Researcher: The target is a DUF424 domain-containing protein, with this sequence: MFVNIIESYRNVIAIADEELIGKQFFEGKKQLDIKESFYKGENEKTLPEEEVKEIMINLSREDATFNLVGEHSIRCAIEVGIITEDQILKIDEIPYSLVLL

The starting minibinder is: MLSPKEIIEAAKKLSKGEQKEVLSFIDTWLAAVEHGLDPPIPVMEGKLGEVIDHARELLSSLNLDEISKFTKRAFKEILNN

Computed backbone of the complex, before any changes:
Amino acid sequence: MFVNIIESYRNVIAIADEELIGKQFFEGKKQLDIKESFYKGENEKTLPEEEVKEIMINLSREDATFNLVGEHSIRCAIEVGIITEDQILKIDEIPYSLVLL
Amino acid sequence: MLSPKEIIEAAKKLSKGEQKEVLSFIDTWLAAVEHGLDPPIPVMEGKLGEVIDHARELLSSLNLDEISKFTKRAFKEILNN
């Protein structure tokens, strides 16, 4: 998984499954565009699941927005408890969530 | 094009979960603009999608300072609703 922390009024924590980077998915009028500059940024390496979960837990204690794309990223977020099943959206079977903690 | 006030009032008519989705979109837009990035394209339908579309139109017309002010106003007014 790639993690990109974007500093803002509320920090945006962009997390995406690495195989999805640069891909686009469509469902009717709906589009999911997994832009490298947003989800990967300048990060050259993926992070292991355990490290991503630690980041999710630590940053969930702050006023932050999480932008999550992909089955692995969403599963991690569910397991650590920062989202619930009703917050999962799908486009072309790709799960994603945009959540305010 | 709706005004900042009209967008905020429309968002307040949404469910509490949907209000958070509107705020998440606005915050993500500000973050992307601050860093010279393209915002992710949210794809939503119904009343939530309409509010998001209006917010996108407004945000696209604003400079960074105005986007920042709108974002802070939206968080204050919607979260305290």
């Amino acid at each position: 998984m790639f993690v990109n922390i974007i500093e803002s009024y509320r920090n945006v924590i962009a997390i995406a499954d690495e195989e999805l980077i640069g891909k686009q998915f469509f469902e009717g009028k709906k589009q999911l565009d997994i832009k490298e500059s947003f989800y990967k940024g300048e990060n050259e390496k993926t992070l292991p699941e355990e490290e991503v979960k630690e980041i999710m837990i630590n940053l969930s204690r702050e006023d932050a927005t999480f932008n999550l794309v992909g089955e692995h990223s969403i599963r991690c977020a569910i397991e650590v408890g920062i989202i619930t099943e009703d917050q999962i959206l799908k486009i072309d079977e790709i799960p994603y969530s945009l959540v305010l903690l | 094009m709706l005004s900042p006030k009209e967008i905020i009032e429309a968002a307040k008519k949404l469910s509490k979960g949907e209000q958070k989705e509107v705020l998440s979109f606005i915050d993500t837009w500000l973050a992307a603009v601050e860093h010279g990035l393209d915002p992710p394209i949210p794809v939503m339908e119904g009343k939530l999608g309409e509010v998001i579309d209006h917010a996108r139109e407004l945000l696209s017309s604003l400079n960074l300072d105005e986007i920042s002010k709108f974002t802070k106003r939206a968080f204050k007014e919607i979260l305290n609703n």

Modeller: All structures and binding effects here are computed predictions, not measurements.

Researcher: What does L37V do, in a binder loop?

Modeller: Predicted binding is about the same. Leucine touches the target's S37 and F38, while the shorter valine reaches only S37, so that contact with F38 seems dispensable. The starting design remains the current lead.

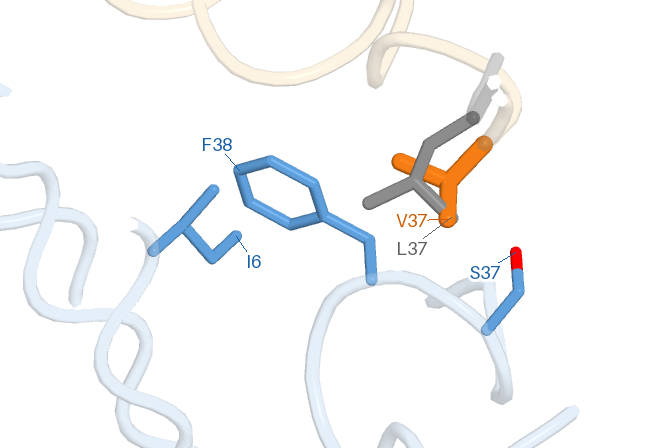
L37V is shown near target I6, S37 and F38, with the old side chain gray, the new one orange and target residues blue. Throughout, dashed lines are the polar contacts of just the one model drawn; some don't hold up in repeat predictions, and the text doesn't count them.

Researcher: And S24Q, in helix 2?

Modeller: It makes no real difference to predicted binding and is set aside. Glutamine keeps the contact with target L98 but trades serine's hydrogen bond to the L100 backbone for bonds to T65 and the F66 backbone. Binder E45 also gains one to the target's K29 backbone. Extra hydrogen bonds need not help, perhaps because they replace bonds to water.

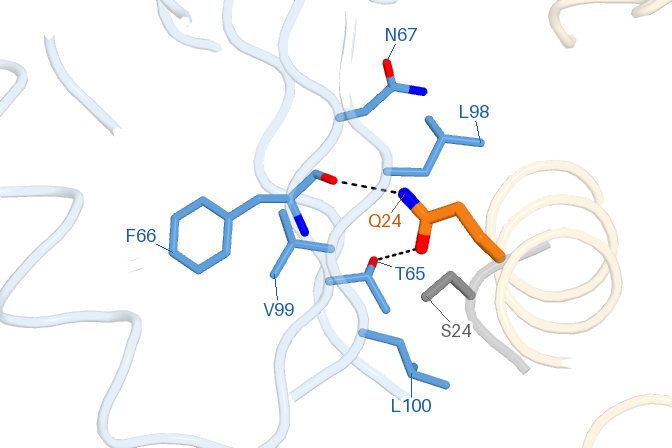
S24Q is shown with target T65, F66, L98 and L100.

Researcher: What about D27N, on the same helix?

Modeller: This design is predicted to bind more tightly and becomes the current lead. Both side chains lie against target R10 and hydrogen-bond to its backbone. The bond to target T65 disappears, as does binder L37's contact with target F38. Those losses don't explain the gain, though a neutral amide may be easier to bury than a charged carboxylate.

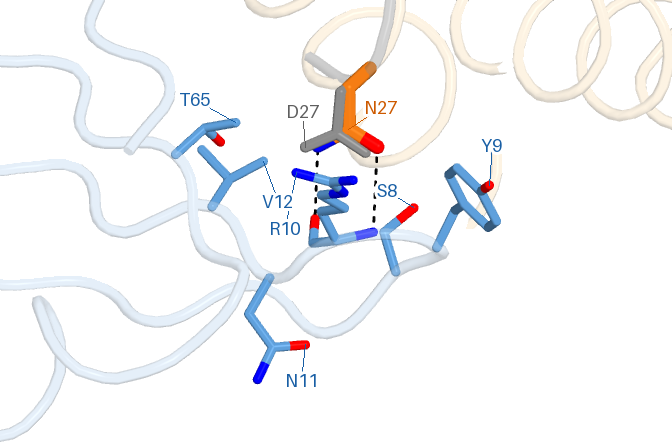
D27N is shown with target R10 and T65.

Researcher: How does S24R/E34I/I41V/L79R compare?

Modeller: Predicted binding stays level, so none is kept. In helix 2, R24 rests against target T65, L98 and V99, while I34 loses the hydrogen bond to target S8, which binder N27 now bonds instead. V41 in the strand stays peripheral. In helix 4, R79 forms a salt bridge with target D63 but approaches the like-charged R10. Binder V43 also loses its backbone bond to target Q31. Gains and losses may cancel.

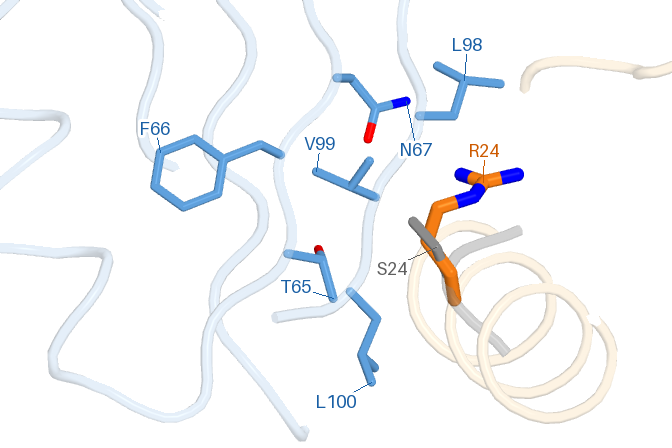
S24R is shown with target T65, L98 and V99.

Researcher: And N27H/L30K/E34Q/V43A, across helix 2 and the strand?

Modeller: That combination is predicted to bind more weakly and is dropped. H27, Q34 and A43 preserve the hydrogen bonds to target R10, S8 and Q31, and K30 only grazes target Y9. H27 now also meets that tyrosine, while binder K72 and F75 lose it. Disturbed packing there could be the cost, but no single mutation can be blamed.

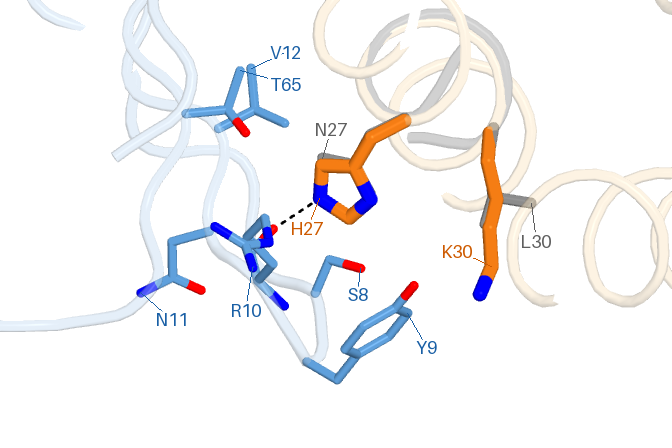
N27H/L30K is shown with target S8, Y9 and R10.

Researcher: What happens with V43I in the strand?

Modeller: Binding is predicted to be much the same, and valine stays. Either residue touches target K30 and Q31 and pairs with the Q31 backbone, so the extra carbon finds nothing new.

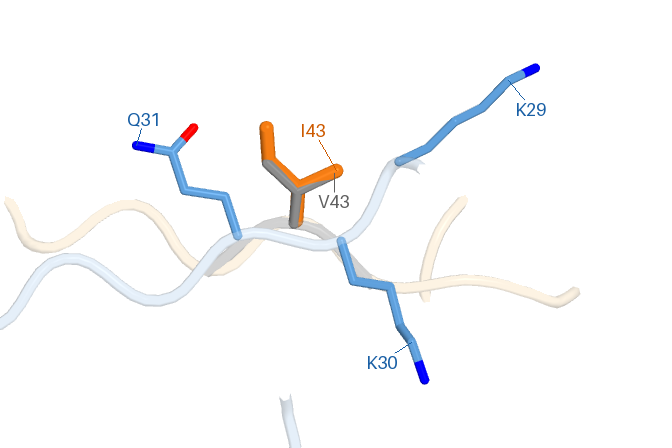
V43I is shown with target K29, K30 and Q31.

Researcher: What does reversing a charge in helix 4 with K72E do?

Modeller: It leaves predicted binding essentially unchanged and isn't kept. Glutamate lies against target Y9 as lysine does, and binder T71 joins it. The contact seems indifferent to the sign of the charge.

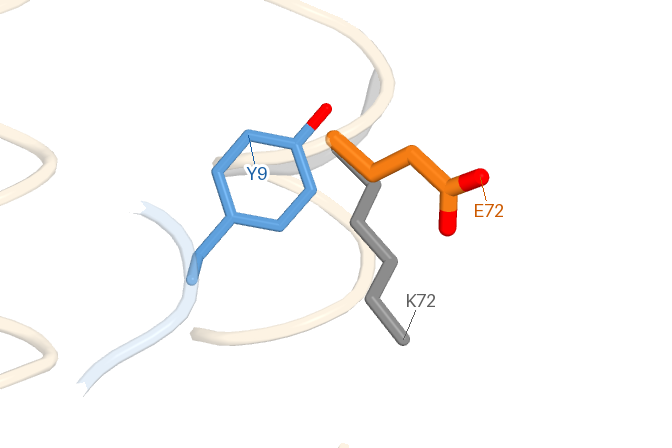
K72E is shown with target Y9.

Researcher: And L23F, in helix 2?

Modeller: The prediction is a tie, so leucine stays. The ring keeps target L100 and also reaches Y9 and R10, but binder F75 loses its own contact with L100. The phenylalanines may be sharing out the same surface.

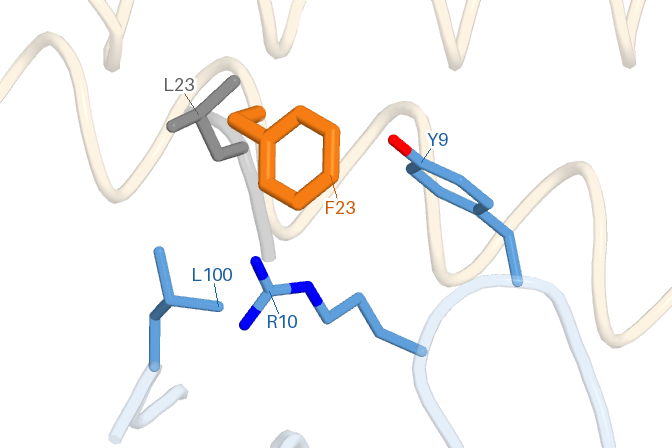
L23F is shown with target Y9, R10 and L100.

Researcher: What about putting a charge on the strand with V43E?

Modeller: Predicted binding hardly moves, and the current lead stands. Glutamate retains the contact with target K30 and the backbone bond to Q31, but no longer nestles against Q31. Binder D38 and E45 gain salt bridges to target K35 and K30, without evident benefit.

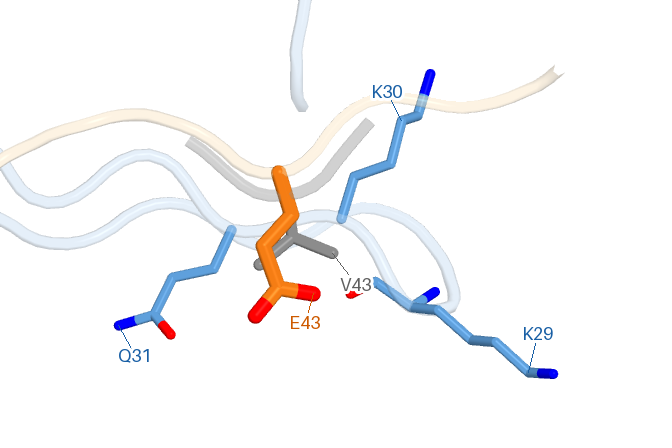
V43E is shown with target K29, K30 and Q31.

Researcher: How does H35N/L37P/I41V/E45Q fare, running from helix 2 to just past the strand?

Modeller: It is predicted to bind more weakly, so it is discarded. N35 and Q45 preserve their predecessors' contacts, P37 adds target F38, and V41 remains marginal. However, binder V43 loses both its packing and its backbone bond with target Q31. Poorer strand pairing may contribute, although that bond also vanishes without net cost in S24R/E34I/I41V/L79R. Which mutation matters is unresolved.

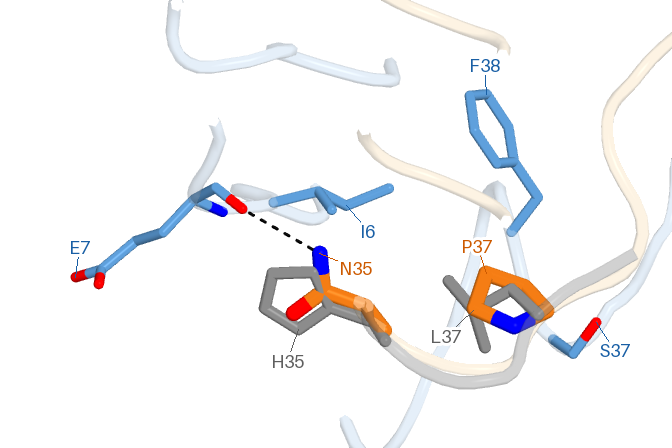
H35N/L37P is shown with target I6, E7, S37 and F38.

Researcher: And E21I, in helix 2?

Modeller: This one is predicted to bind far more tightly and becomes the current lead. The contacts don't explain it, since both residues only skim target L89 and L98. Plausibly, a nonpolar side chain suits the edge of that hydrophobic patch much better than a charge does.

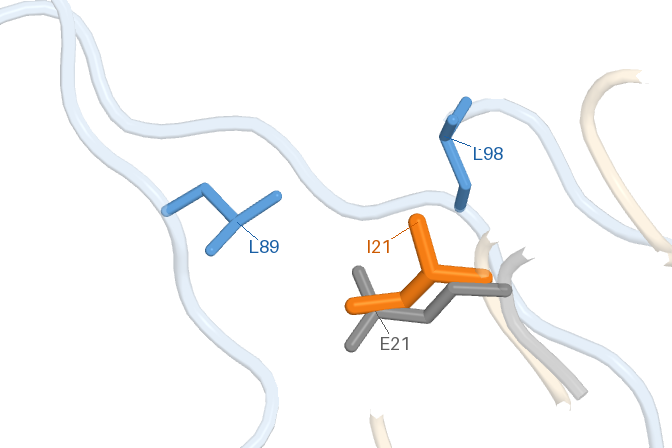
E21I is shown with target L89 and L98.

Researcher: What does P42V do in the strand?

Modeller: With valine, the design is predicted to bind more tightly, so it carries forward. Like proline, valine only brushes target Q31, L32 and Y96. Its binder neighbor I41, however, gains contacts with target Q31 and D33, including a backbone hydrogen bond to D33. Proline restricts the backbone whereas valine favors strands, so better pairing is a likely reason.

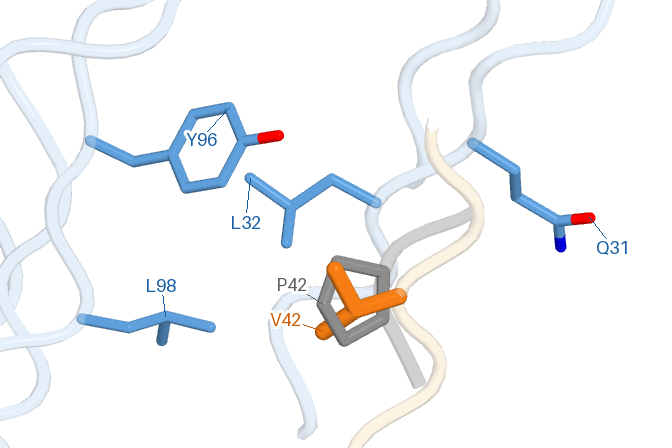
P42V is shown with target Q31, L32, Y96 and L98.

Researcher: Back in helix 2, what about S24V?

Modeller: It is predicted to bind more tightly and joins the current lead. Serine rests against only target L98, while valine fits against T65, L98, V99 and L100. Glutamine and arginine also reach this patch without a gain, albeit in earlier backgrounds and with arginine in a combination. That suggests a preference for compact, nonpolar side chains.

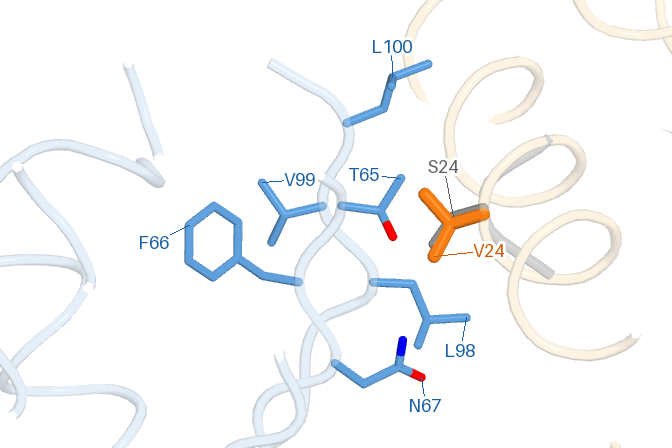
S24V is shown with target T65, L98, V99 and L100.

Researcher: And F75T, in helix 4?

Modeller: No clear change in binding is predicted, and phenylalanine stays. Threonine holds target Y9 and R10 but loses L100, and binder N27 loses its bond to the target's R10 backbone. The large ring appears to be optional.

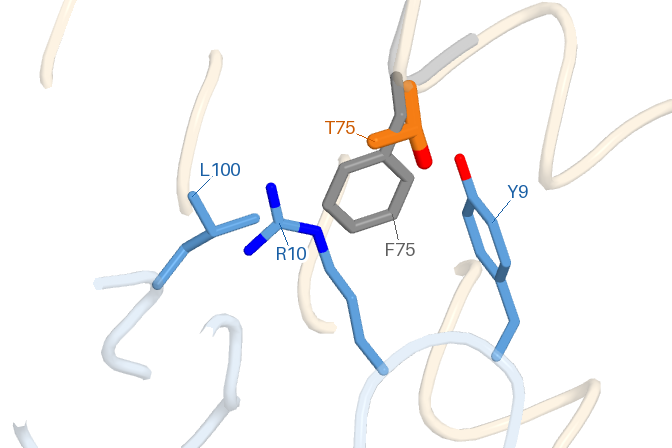
F75T is shown with target Y9, R10 and L100.

Researcher: How does T28S/P39A/I41N/F75H compare?

Modeller: The design is predicted to bind more tightly, and all four mutations are kept. In helix 2, S28 preserves threonine's contact with target F38 and hydrogen bond to N67. A39 in the loop stays at the fringe of target K35. In the strand, N41 gives up target Q31 and K35 but adds a side-chain hydrogen bond to D33 alongside the backbone one. Binder H75 loses target L100 and gains a hydrogen bond to R10. These polar pairings may help, but no mutation can be credited alone.

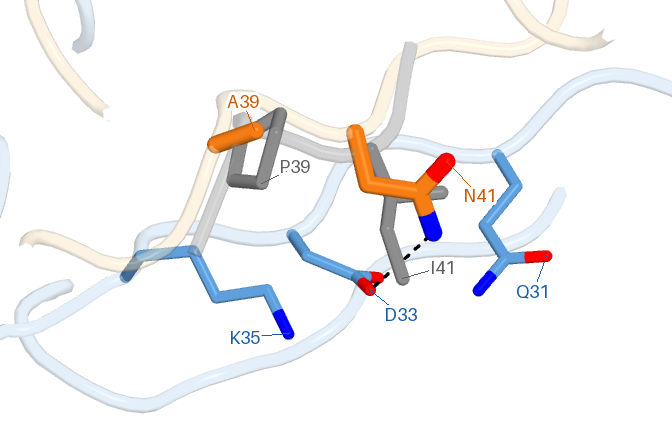
P39A/I41N is shown with target Q31, D33 and K35.

Researcher: What about V43Y in the strand?

Modeller: Predicted binding is comparable, so valine is retained. Tyrosine touches target K30 instead of K29 and keeps the contact and backbone bond with Q31. As with isoleucine and glutamate, side-chain identity seems to matter little here.

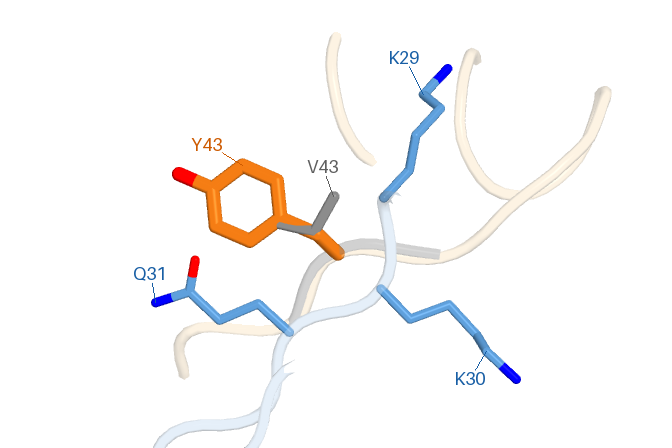
V43Y is shown with target K29, K30 and Q31.

Researcher: Which design comes out best overall?

Modeller: The current lead, carrying E21I/S24V/D27N/T28S/P39A/I41N/P42V/F75H. It is predicted to bind far more tightly than the start, with a confidently modelled interface. Its sequence is: MLSPKEIIEAAKKLSKGEQKIVLVFINSWLAAVEHGLDAPNVVMEGKLGEVIDHARELLSSLNLDEISKFTKRAHKEILNN

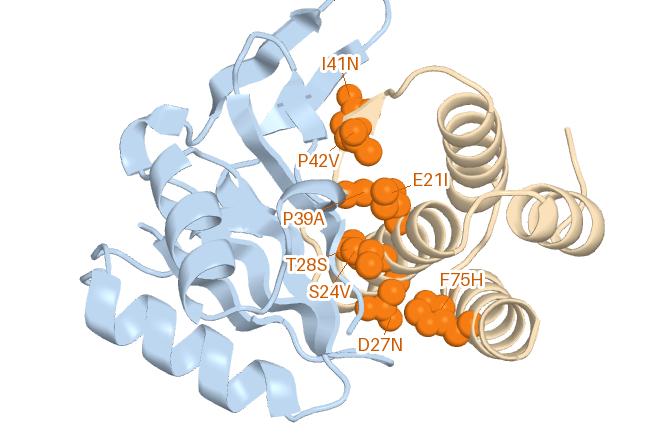
The final complex shows the target in pale blue and the binder in pale orange, with side chains that differ from the start as orange spheres.

Researcher: What does this target want from a binder?

Modeller: The predictions favor a helix presenting nonpolar side chains to the target's L98 to L100 stretch, especially isoleucine at binder position 21 and compact valine at 24, supported by L23. Further along, they favor neutral asparagine over aspartate at 27, against the target's R10 backbone. Binder S28, E34 and H35 supply hydrogen bonds to target N67, S8 and the E7 backbone, though their individual worth is untested.

They also favor a strand whose backbone pairs with target Q31 and D33, with valine at binder position 42. Asparagine at 41 and histidine at 75 offer polar partners to target D33 and R10, but are supported only as part of a group. Binder positions 37, 43, 72 and 75 tolerate the single substitutions tried.

The predictions argue against acidic residues at binder positions 21 and 27, proline at 42 and, more tentatively, combinations that disturb packing around target Y9 or pairing at Q31. Extra bulk at binder positions 23 and 43, or a long polar side chain at 24, brings no predicted gain.